A serine in an Asp-Ser-Leu motif, where carrier domains typically hold their phosphopantetheine arm, marked the site on this target, a carrier domain-containing protein from Betaproteobacteria. The binder was a 94-residue minibinder. Every structure and outcome here came from computation, and none was checked by experiment.

Target sequence: MKNLAKQIIDEAIDEINADQDASGQIDKSSDTPLLSASSNVDSLALVRLLIAVERLVEEKTGKSVVVVDESAFESEQSPFTTVGALERHIETLLA

Starting binder: RKELRRELRKKRYEELIKDLEKLQKFQKKIIKAIAGDDDDDEEEFSELAIEELEEMFEYLAEKSGEEVKFYIKFAKQQFENQLEEAIMKKKAKQ

The two are predicted to dock like this:
């Protein structure tokens, strides 16, 4: 069974990919970099992705959560560096 | 009341996207200039352009509400990541 966090992220990625050319496509693999120097995802696409995730969380759960806050800028392991890290972050917000 | 708050948040996100679209064109020019072949003139121009773009990010963040402010900081961080990669790639080719 797919968990809800993964479903939300996969749907958000599909939404963003619909507007991206081939070079900007976001792979759904857990290792896919997002907020990283090795990422092919530009600043605008990344912000649009996170806004879509926030909206989908509210649509599917009725909860209004803050996905991006000051903790995103801590010096260590950001929850936004990869798709897998984001999935775990969303799982925590939904618990 | 909750419906009005959701509409205002949606409008703020739409404005944020428009602002970031304008900055994206500038970001792409800077990254392309760093990756380009012109050595001396490109380096000085790129430093001034980088400073100007970072001031634009800070200005947008200062005038924005708290939720939008963090998205702007997030976009700035990703630009800085891409900038660092472009600089490192250019140095590795020298």
């Amino acid at each position: 069974m797919k968990n809800l966090a993964k479903q939300i992220i996969d749907e958000a990625i599909d939404e963003i990919n619909a507007d991206q050319d081939a070079s900007g496509q976001i792979d759904k693999s857990s290792d896919t970099p997002l907020l990283s120097a090795s990422s092919n995802v530009d600043s605008l696409a990344l912000v649009r992705l996170l806004i879509a995730v926030e909206r989908l969380v509210e649509e599917k759960t009725g909860k209004s959560v803050v996905v991006v806050d000051e903790s995103a800028f801590e010096s260590e392991q950001s929850p936004f560096t990869t798709v897998g890290a984001l999935e775990r972050h969303i799982e925590t917000l939904l618990a | 009341r909750k419906e009005l708050r959701r509409e205002l948040r949606k409008k703020r996100y739409e404005e944020l996207i428009k602002d970031l679209e304008k900055l994206q064109k500038f970001q792409k020019k800077i990254i392309k200039a760093i990756a380009g072949d012109d050595d001396d003139d490109e380096e000085e121009f790129s430093e001034l352009a980088i400073e100007e773009l970072e001031e634009m990010f800070e200005y947008l963040a200062e005038k924005s509400g708290e939720e939008v402010k963090f998205y702007i900081k997030f976009a700035k961080q990703q630009f800085e990541n891409q900038l660092e990669e472009a600089i490192m790639k250019k140095k590795a080719k020298q």

At the start, the binder's first helix ran from the target's Glu58, past Ile51, Val47 and Leu44, to Asp42 and the motif's Ser43. Its third helix covered a hydrophobic patch formed by target Leu35, Leu46, Leu50, Val68, Phe73 and Phe80. All mutations were in the binder, and each trial built on the best design so far, the incumbent.

In trial 1, applying Ala75Thr was predicted to weaken binding. Both side chains only grazed target Ser43 and Val47, but binder Gln27 lost its hydrogen bond to Ser43 and binder Gln78 left target Leu46, despite a new salt bridge from binder Glu21 to target Arg48. The branched threonine may have crowded its neighbours.

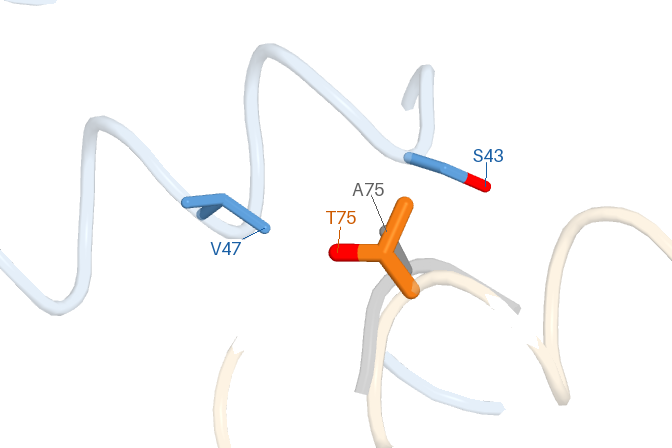
Ala75Thr beside target Ser43 and Val47, with the old side chain gray, the new one orange and target residues blue. Here and below, any dashes link polar atoms that lie close in one sampled model; the text counts only contacts that most of the models share.

Trial 2 brought Gln24Asn + Phe70Pro, modelled as a better binder than the incumbent. The shorter Asn24 stayed against target Leu44 but lost the hydrogen bond to Asp42. Phe70 had covered target Val68, Asp69, Glu70 and Phe73, whereas proline reached only Val68. These losses did not explain the gain, and neither mutation could be credited alone. The pair became the incumbent.

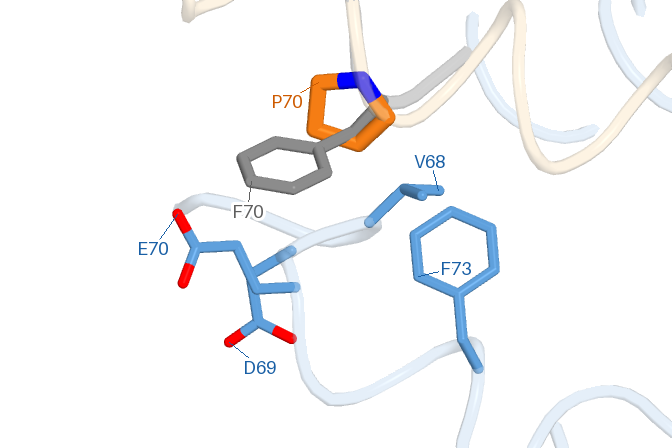
Phe70Pro with target Val68, Asp69, Glu70 and Phe73.

Relative to that incumbent, Tyr13Arg in trial 3 was computed to bind about the same. Arginine kept tyrosine's packing on target Ile51 and replaced its hydrogen bond to Glu54 with a salt bridge. Both residues offer a nonpolar stretch ending in a hydrogen-bond donor, which may have made them interchangeable. Tyrosine stayed.

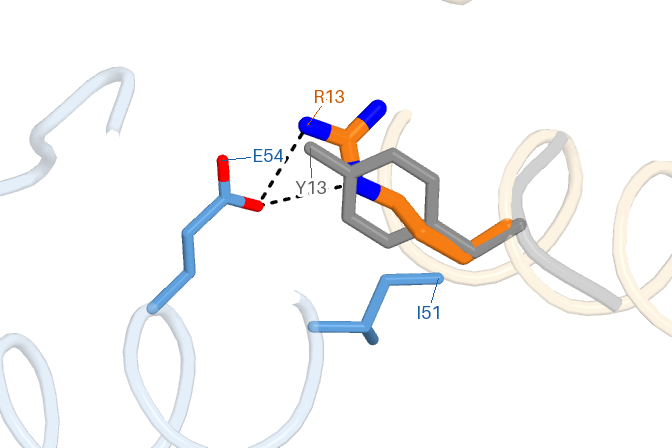
Tyr13Arg with target Ile51 and Glu54.

Introduced in trial 4, Arg9Gln + Ala75Pro severely impaired predicted binding. The variant could not be placed reliably on the target. Arg9 had lain loosely near target Glu54, Glu58 and Ser64, so glutamine removed a positive charge beside an acidic patch. Proline, which lacks a backbone amide hydrogen, may also have distorted the third helix near target Ser43 and Val47. Both were discarded.

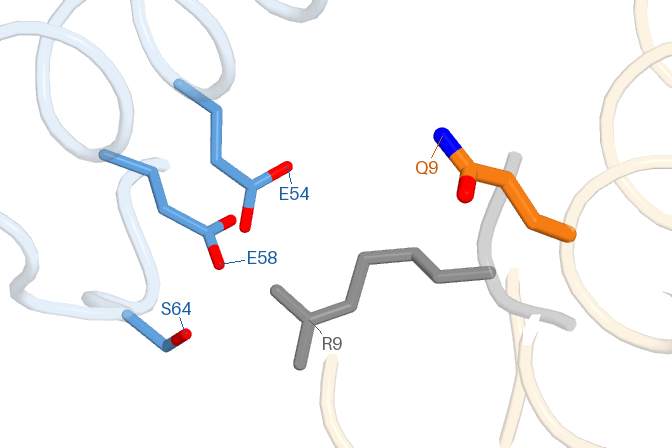
Arg9Gln near target Glu54, Glu58 and Ser64, with the variant laid onto the earlier design's pose.

Carrying Lys2Glu + Asn81Arg in trial 5, the binder was expected to bind less well than the incumbent. Lys2 had brushed target Gly62, and glutamate made no lasting contact. Arg81 added target Leu35 to asparagine's packing on Ser36 and Ala37, while binder Gln77 shifted from Leu35 to target Phe73. Reversing a charge near an acidic target may have been costly, but the mutations were dropped without being separated.

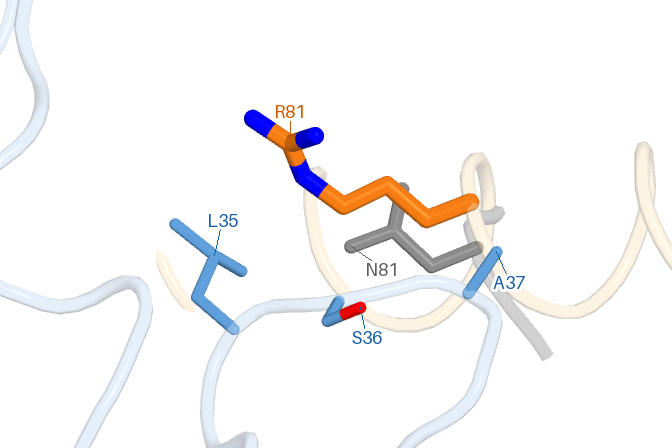
Asn81Arg with target Leu35, Ser36 and Ala37.

With Phe74Leu applied in trial 6, binding was predicted to strengthen. Phenylalanine had sat among target Leu35, Leu46, Leu50, Val68 and Phe80. Leucine kept that environment, except that it exchanged Leu35 for Phe73. The smaller, more flexible side chain probably fitted the hydrophobic patch more comfortably than a rigid ring. This mutation stood alone, so the credit was its own, and it was carried forward.

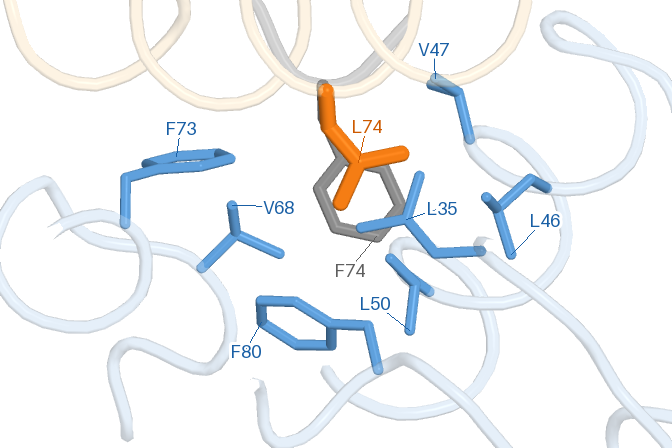
Phe74Leu among target Leu35, Leu46, Val47, Leu50, Val68, Phe73 and Phe80.

Trial 7 brought Asn81Leu, modelled as on par with the incumbent. Leucine added target Leu35 to the packing on Ser36 and Ala37, and binder Gln82 traded its contact with target Asp42 for a hydrogen bond to the Ser39 backbone. Extra nonpolar surface on this loop apparently earned little, and asparagine remained.

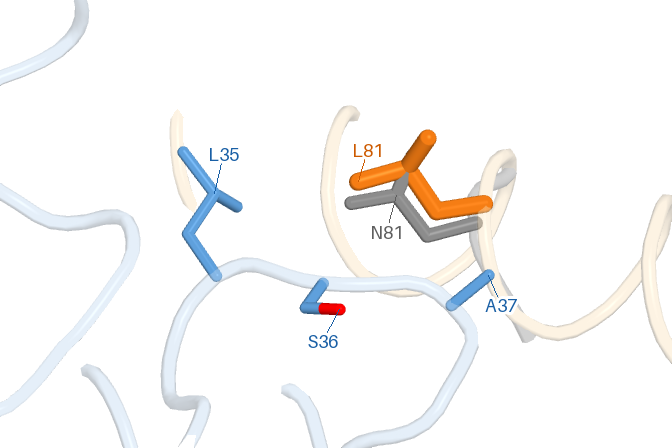
Asn81Leu with target Leu35, Ser36 and Ala37.

Compared with the incumbent, Asp40Glu in trial 8 was computed to bind about equally well. Neither side chain in this binder loop held any contact with the target, and the charge was preserved. The mutation was not kept.

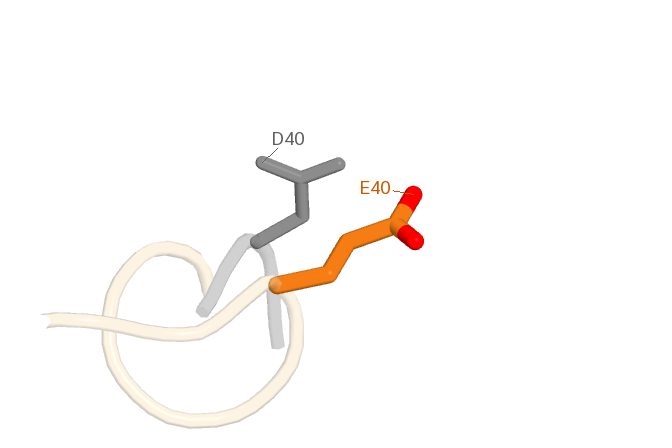
Asp40Glu, with no target residue close enough to draw.

Introduced in trial 9, Gln27Arg + Gln77Trp impaired predicted binding. Arg27 gave up the hydrogen bond to target Ser43 for a salt bridge with Asp42. Trp77 extended glutamine's contact with target Leu35 to Phe73 and Ser78, but binder Leu74 lost target Val68. The bulky ring may have disturbed the central packing, or the Ser43 bond may have been missed. The incumbent stood.

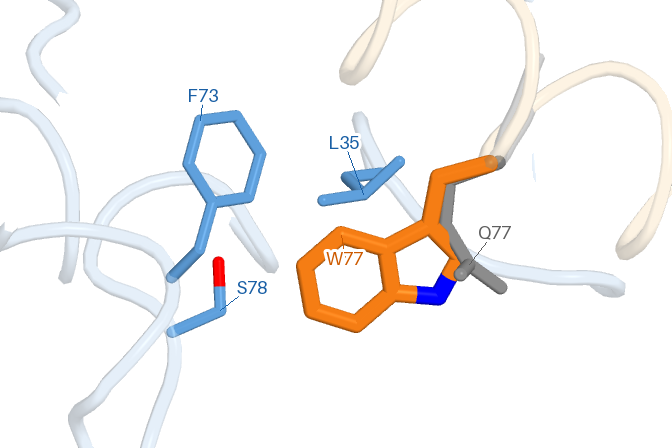
Gln77Trp with target Leu35, Phe73 and Ser78.

Carrying Tyr13Arg + Ile17Val + Gln27Glu + Pro70Tyr in trial 10, the binder was expected to bind better than the incumbent. Arg13 again paired with target Glu54 and packed on Ile51. Val17 kept target Arg48 but released Leu44 and Ile51, and Glu27 preserved the hydrogen bond to Ser43. Tyr70 spread across target Val68, Asp69, Glu70 and Phe73, where proline had reached only Val68 and Asp69.

Elsewhere, binder Asn24 gained a hydrogen bond to target Asp42, and binder Arg9 traded its salt bridge with target Glu58 for a bond to the Val65 backbone. Tyrosine's broad cover was a plausible contributor, and Tyr13Arg had been neutral alone, but the gain belonged to the set. All four were carried forward.

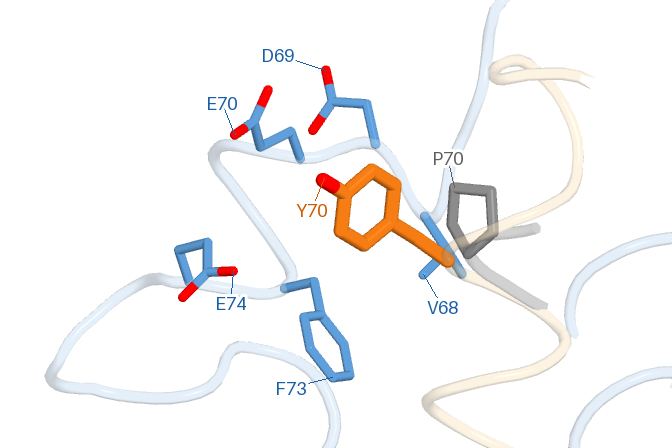
Pro70Tyr with target Val68, Asp69, Glu70, Phe73 and Glu74.

When Asn81Leu was applied to this new incumbent in trial 11, predicted binding persisted essentially unchanged. Leucine again reached target Leu35 as well as Ser36 and Ala37, and binder Gln82 left target Asp42 to bond with the backbone of Ser39 and Val41. As before, added contacts brought no clear benefit, and asparagine stayed.

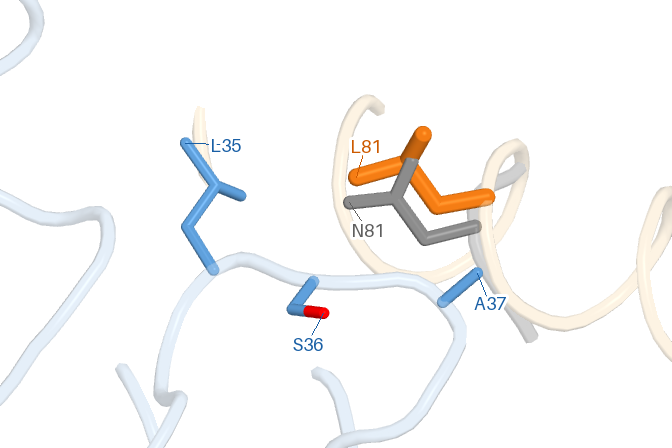
Asn81Leu in the later design, with target Leu35, Ser36 and Ala37.

Trial 12 brought Gly36Ser, modelled as level with the incumbent. Serine restricts a backbone more than glycine does, but neither residue at this binder loop position engaged the target. Glycine was retained.

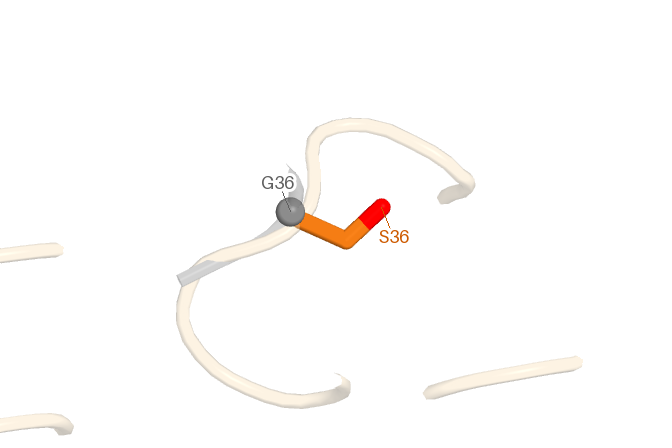
Gly36Ser, with no target residue within drawing range.

Relative to the incumbent, Arg6Val + Tyr70Ile + Asn81Val + Glu85Gly in trial 13 was predicted to bind worse. Val6 only skimmed target Glu58, where arginine had packed. Ile70 and Val81 kept their predecessors' partners, and position 85 remained marginal to target Ala37. Binder Tyr71, however, lost target Glu54 and Val66, and binder Arg9 moved from the target's Val65 backbone to Glu58 and Ser64. Glycine and beta-branched residues tend to suit helices poorly, which may have added to the cost. The set was discarded.

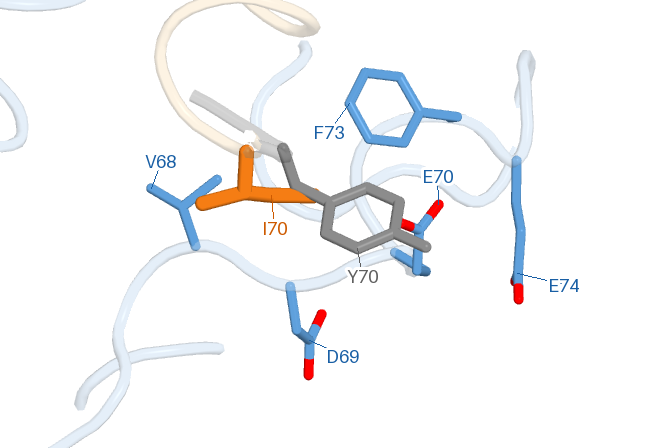
Tyr70Ile with target Val68, Asp69, Glu70, Phe73 and Glu74.

Introduced in trial 14, Val17Ile + Lys28Tyr + Tyr70Arg + Asn81Trp reduced predicted binding. Ile17 regained target Ile51, Tyr28 lost lysine's faint contact with Asp42, and Trp81 found no partners beyond Ser36 and Ala37. Arg70 formed a salt bridge with target Glu70 and a hydrogen bond to the Val68 backbone. Yet binder Tyr71 lost its hold on target Val66 and the Val67 backbone, and binder Glu66 came close to the like-charged target Glu70. Those shifts may have outweighed the new bonds, and nothing was kept.

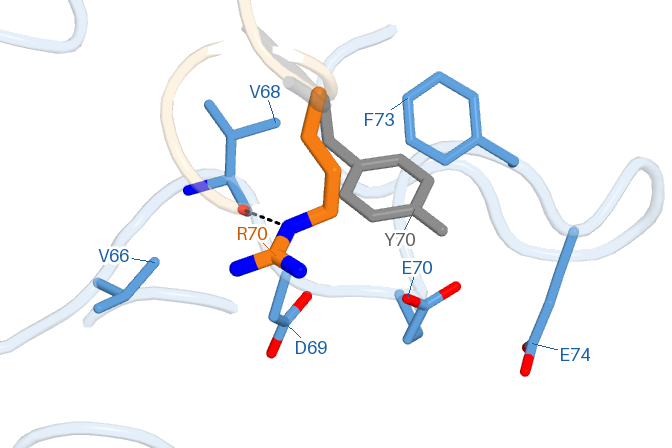
Tyr70Arg with target Val66, Val68, Asp69, Glu70, Phe73 and Glu74.

Carrying Lys76Phe in trial 15, the binder was expected to match the incumbent. Although position 76 lay on the third helix, neither side chain settled against the target, so the ring had nothing there to pack on. Lysine stayed.

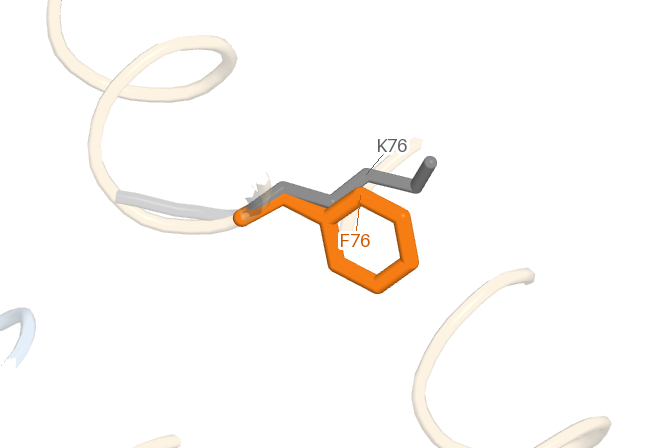
Lys76Phe, with no target residue near enough to show.

With Leu16Glu + Lys28Tyr + Gln78Val + Glu85Phe applied in trial 16, binding was predicted to weaken sharply. No dependable bound arrangement emerged. Gln78 had hydrogen-bonded to the backbone of target Leu34, Ser36 and Val41 while packing on Leu35, Ser43 and Leu46, and a valine side chain cannot make such bonds. Glu16 introduced a charge where leucine had lightly touched the nonpolar target Val47 and Ile51. Either seemed a likelier cause than the peripheral mutations at 28 and 85, though none was isolated. All were dropped.

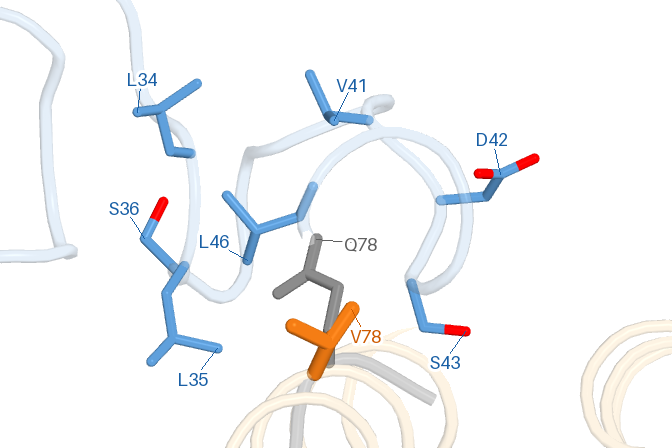
Gln78Val with target Leu34, Leu35, Ser36, Val41, Asp42, Ser43 and Leu46.

Trial 17 brought Leu16Asp + Ala75Asn, modelled as a far poorer binder than the incumbent. Asp16 lost leucine's light contact with target Val47 and Ile51. Asn75 packed on target Ser43 and hydrogen-bonded to it, where alanine had only grazed it. Meanwhile binder Arg9, Val17 and Leu20 came away from target Val65, Arg48 and Val47, respectively, despite new salt bridges from binder Glu21 and Lys28. An acid at 16, extra bulk at 75, or both may have unseated the first helix. The incumbent stood.

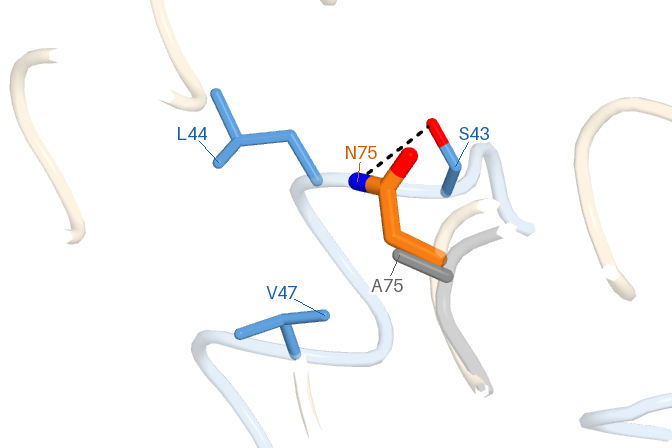
Ala75Asn with target Ser43, Leu44 and Val47.

The best design overall was the one from trial 10, which differed from the start by Tyr13Arg + Ile17Val + Gln24Asn + Gln27Glu + Phe70Tyr + Phe74Leu. It was predicted to bind far better than the starting binder, with a confidently modelled interface.

Final binder: RKELRRELRKKRREELVKDLEKLNKFEKKIIKAIAGDDDDDEEEFSELAIEELEEMFEYLAEKSGEEVKYYIKLAKQQFENQLEEAIMKKKAKQ

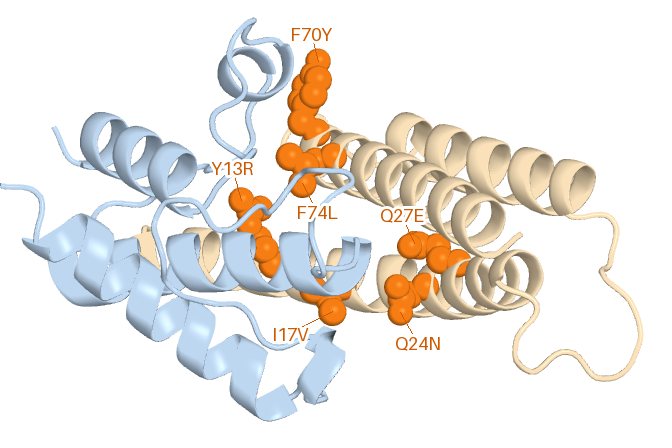
The whole final complex, with the target pale blue, the binder pale orange and side chains that differ from the start as orange spheres.

On the third helix, the predictions favored leucine over phenylalanine at binder position 74, in the hydrophobic patch around target Leu46, Val68, Phe73 and Phe80. Beside it, the best design had Tyr70 across target Val68 to Phe73, although position 70 was never varied alone. Binder Tyr71, never mutated, combined packing on target Val47 and Ile51 with hydrogen bonds to Glu54 and the backbone of Val67 and Val68. Binder Gln78 appeared to be the polar anchor, its amide meeting the exposed backbone of the target's Leu34 to Val41 loop.

On the first helix, the favored design set arginines at 9 and 13 against target Glu54, with tyrosine serving about as well at 13. It placed aliphatic side chains at 16, 17 and 20 along the target helix bearing Val47, Arg48 and Ile51, and hydrogen-bonding ones at 24 and 27 against Asp42 and Ser43.

The predictions favored keeping alanine at binder position 75, since every replacement fared worse, though only threonine was tried alone. Variants with an acid at 16, valine at 78 or Gln27Arg + Gln77Trp also lost ground, always with the blame shared. The substitutions at 36, 40 and 76 and leucine at 81 offered no clear gain. Overall, the predictions favored a close hydrophobic fit with intact backbone hydrogen bonds over added bulk or extra salt bridges.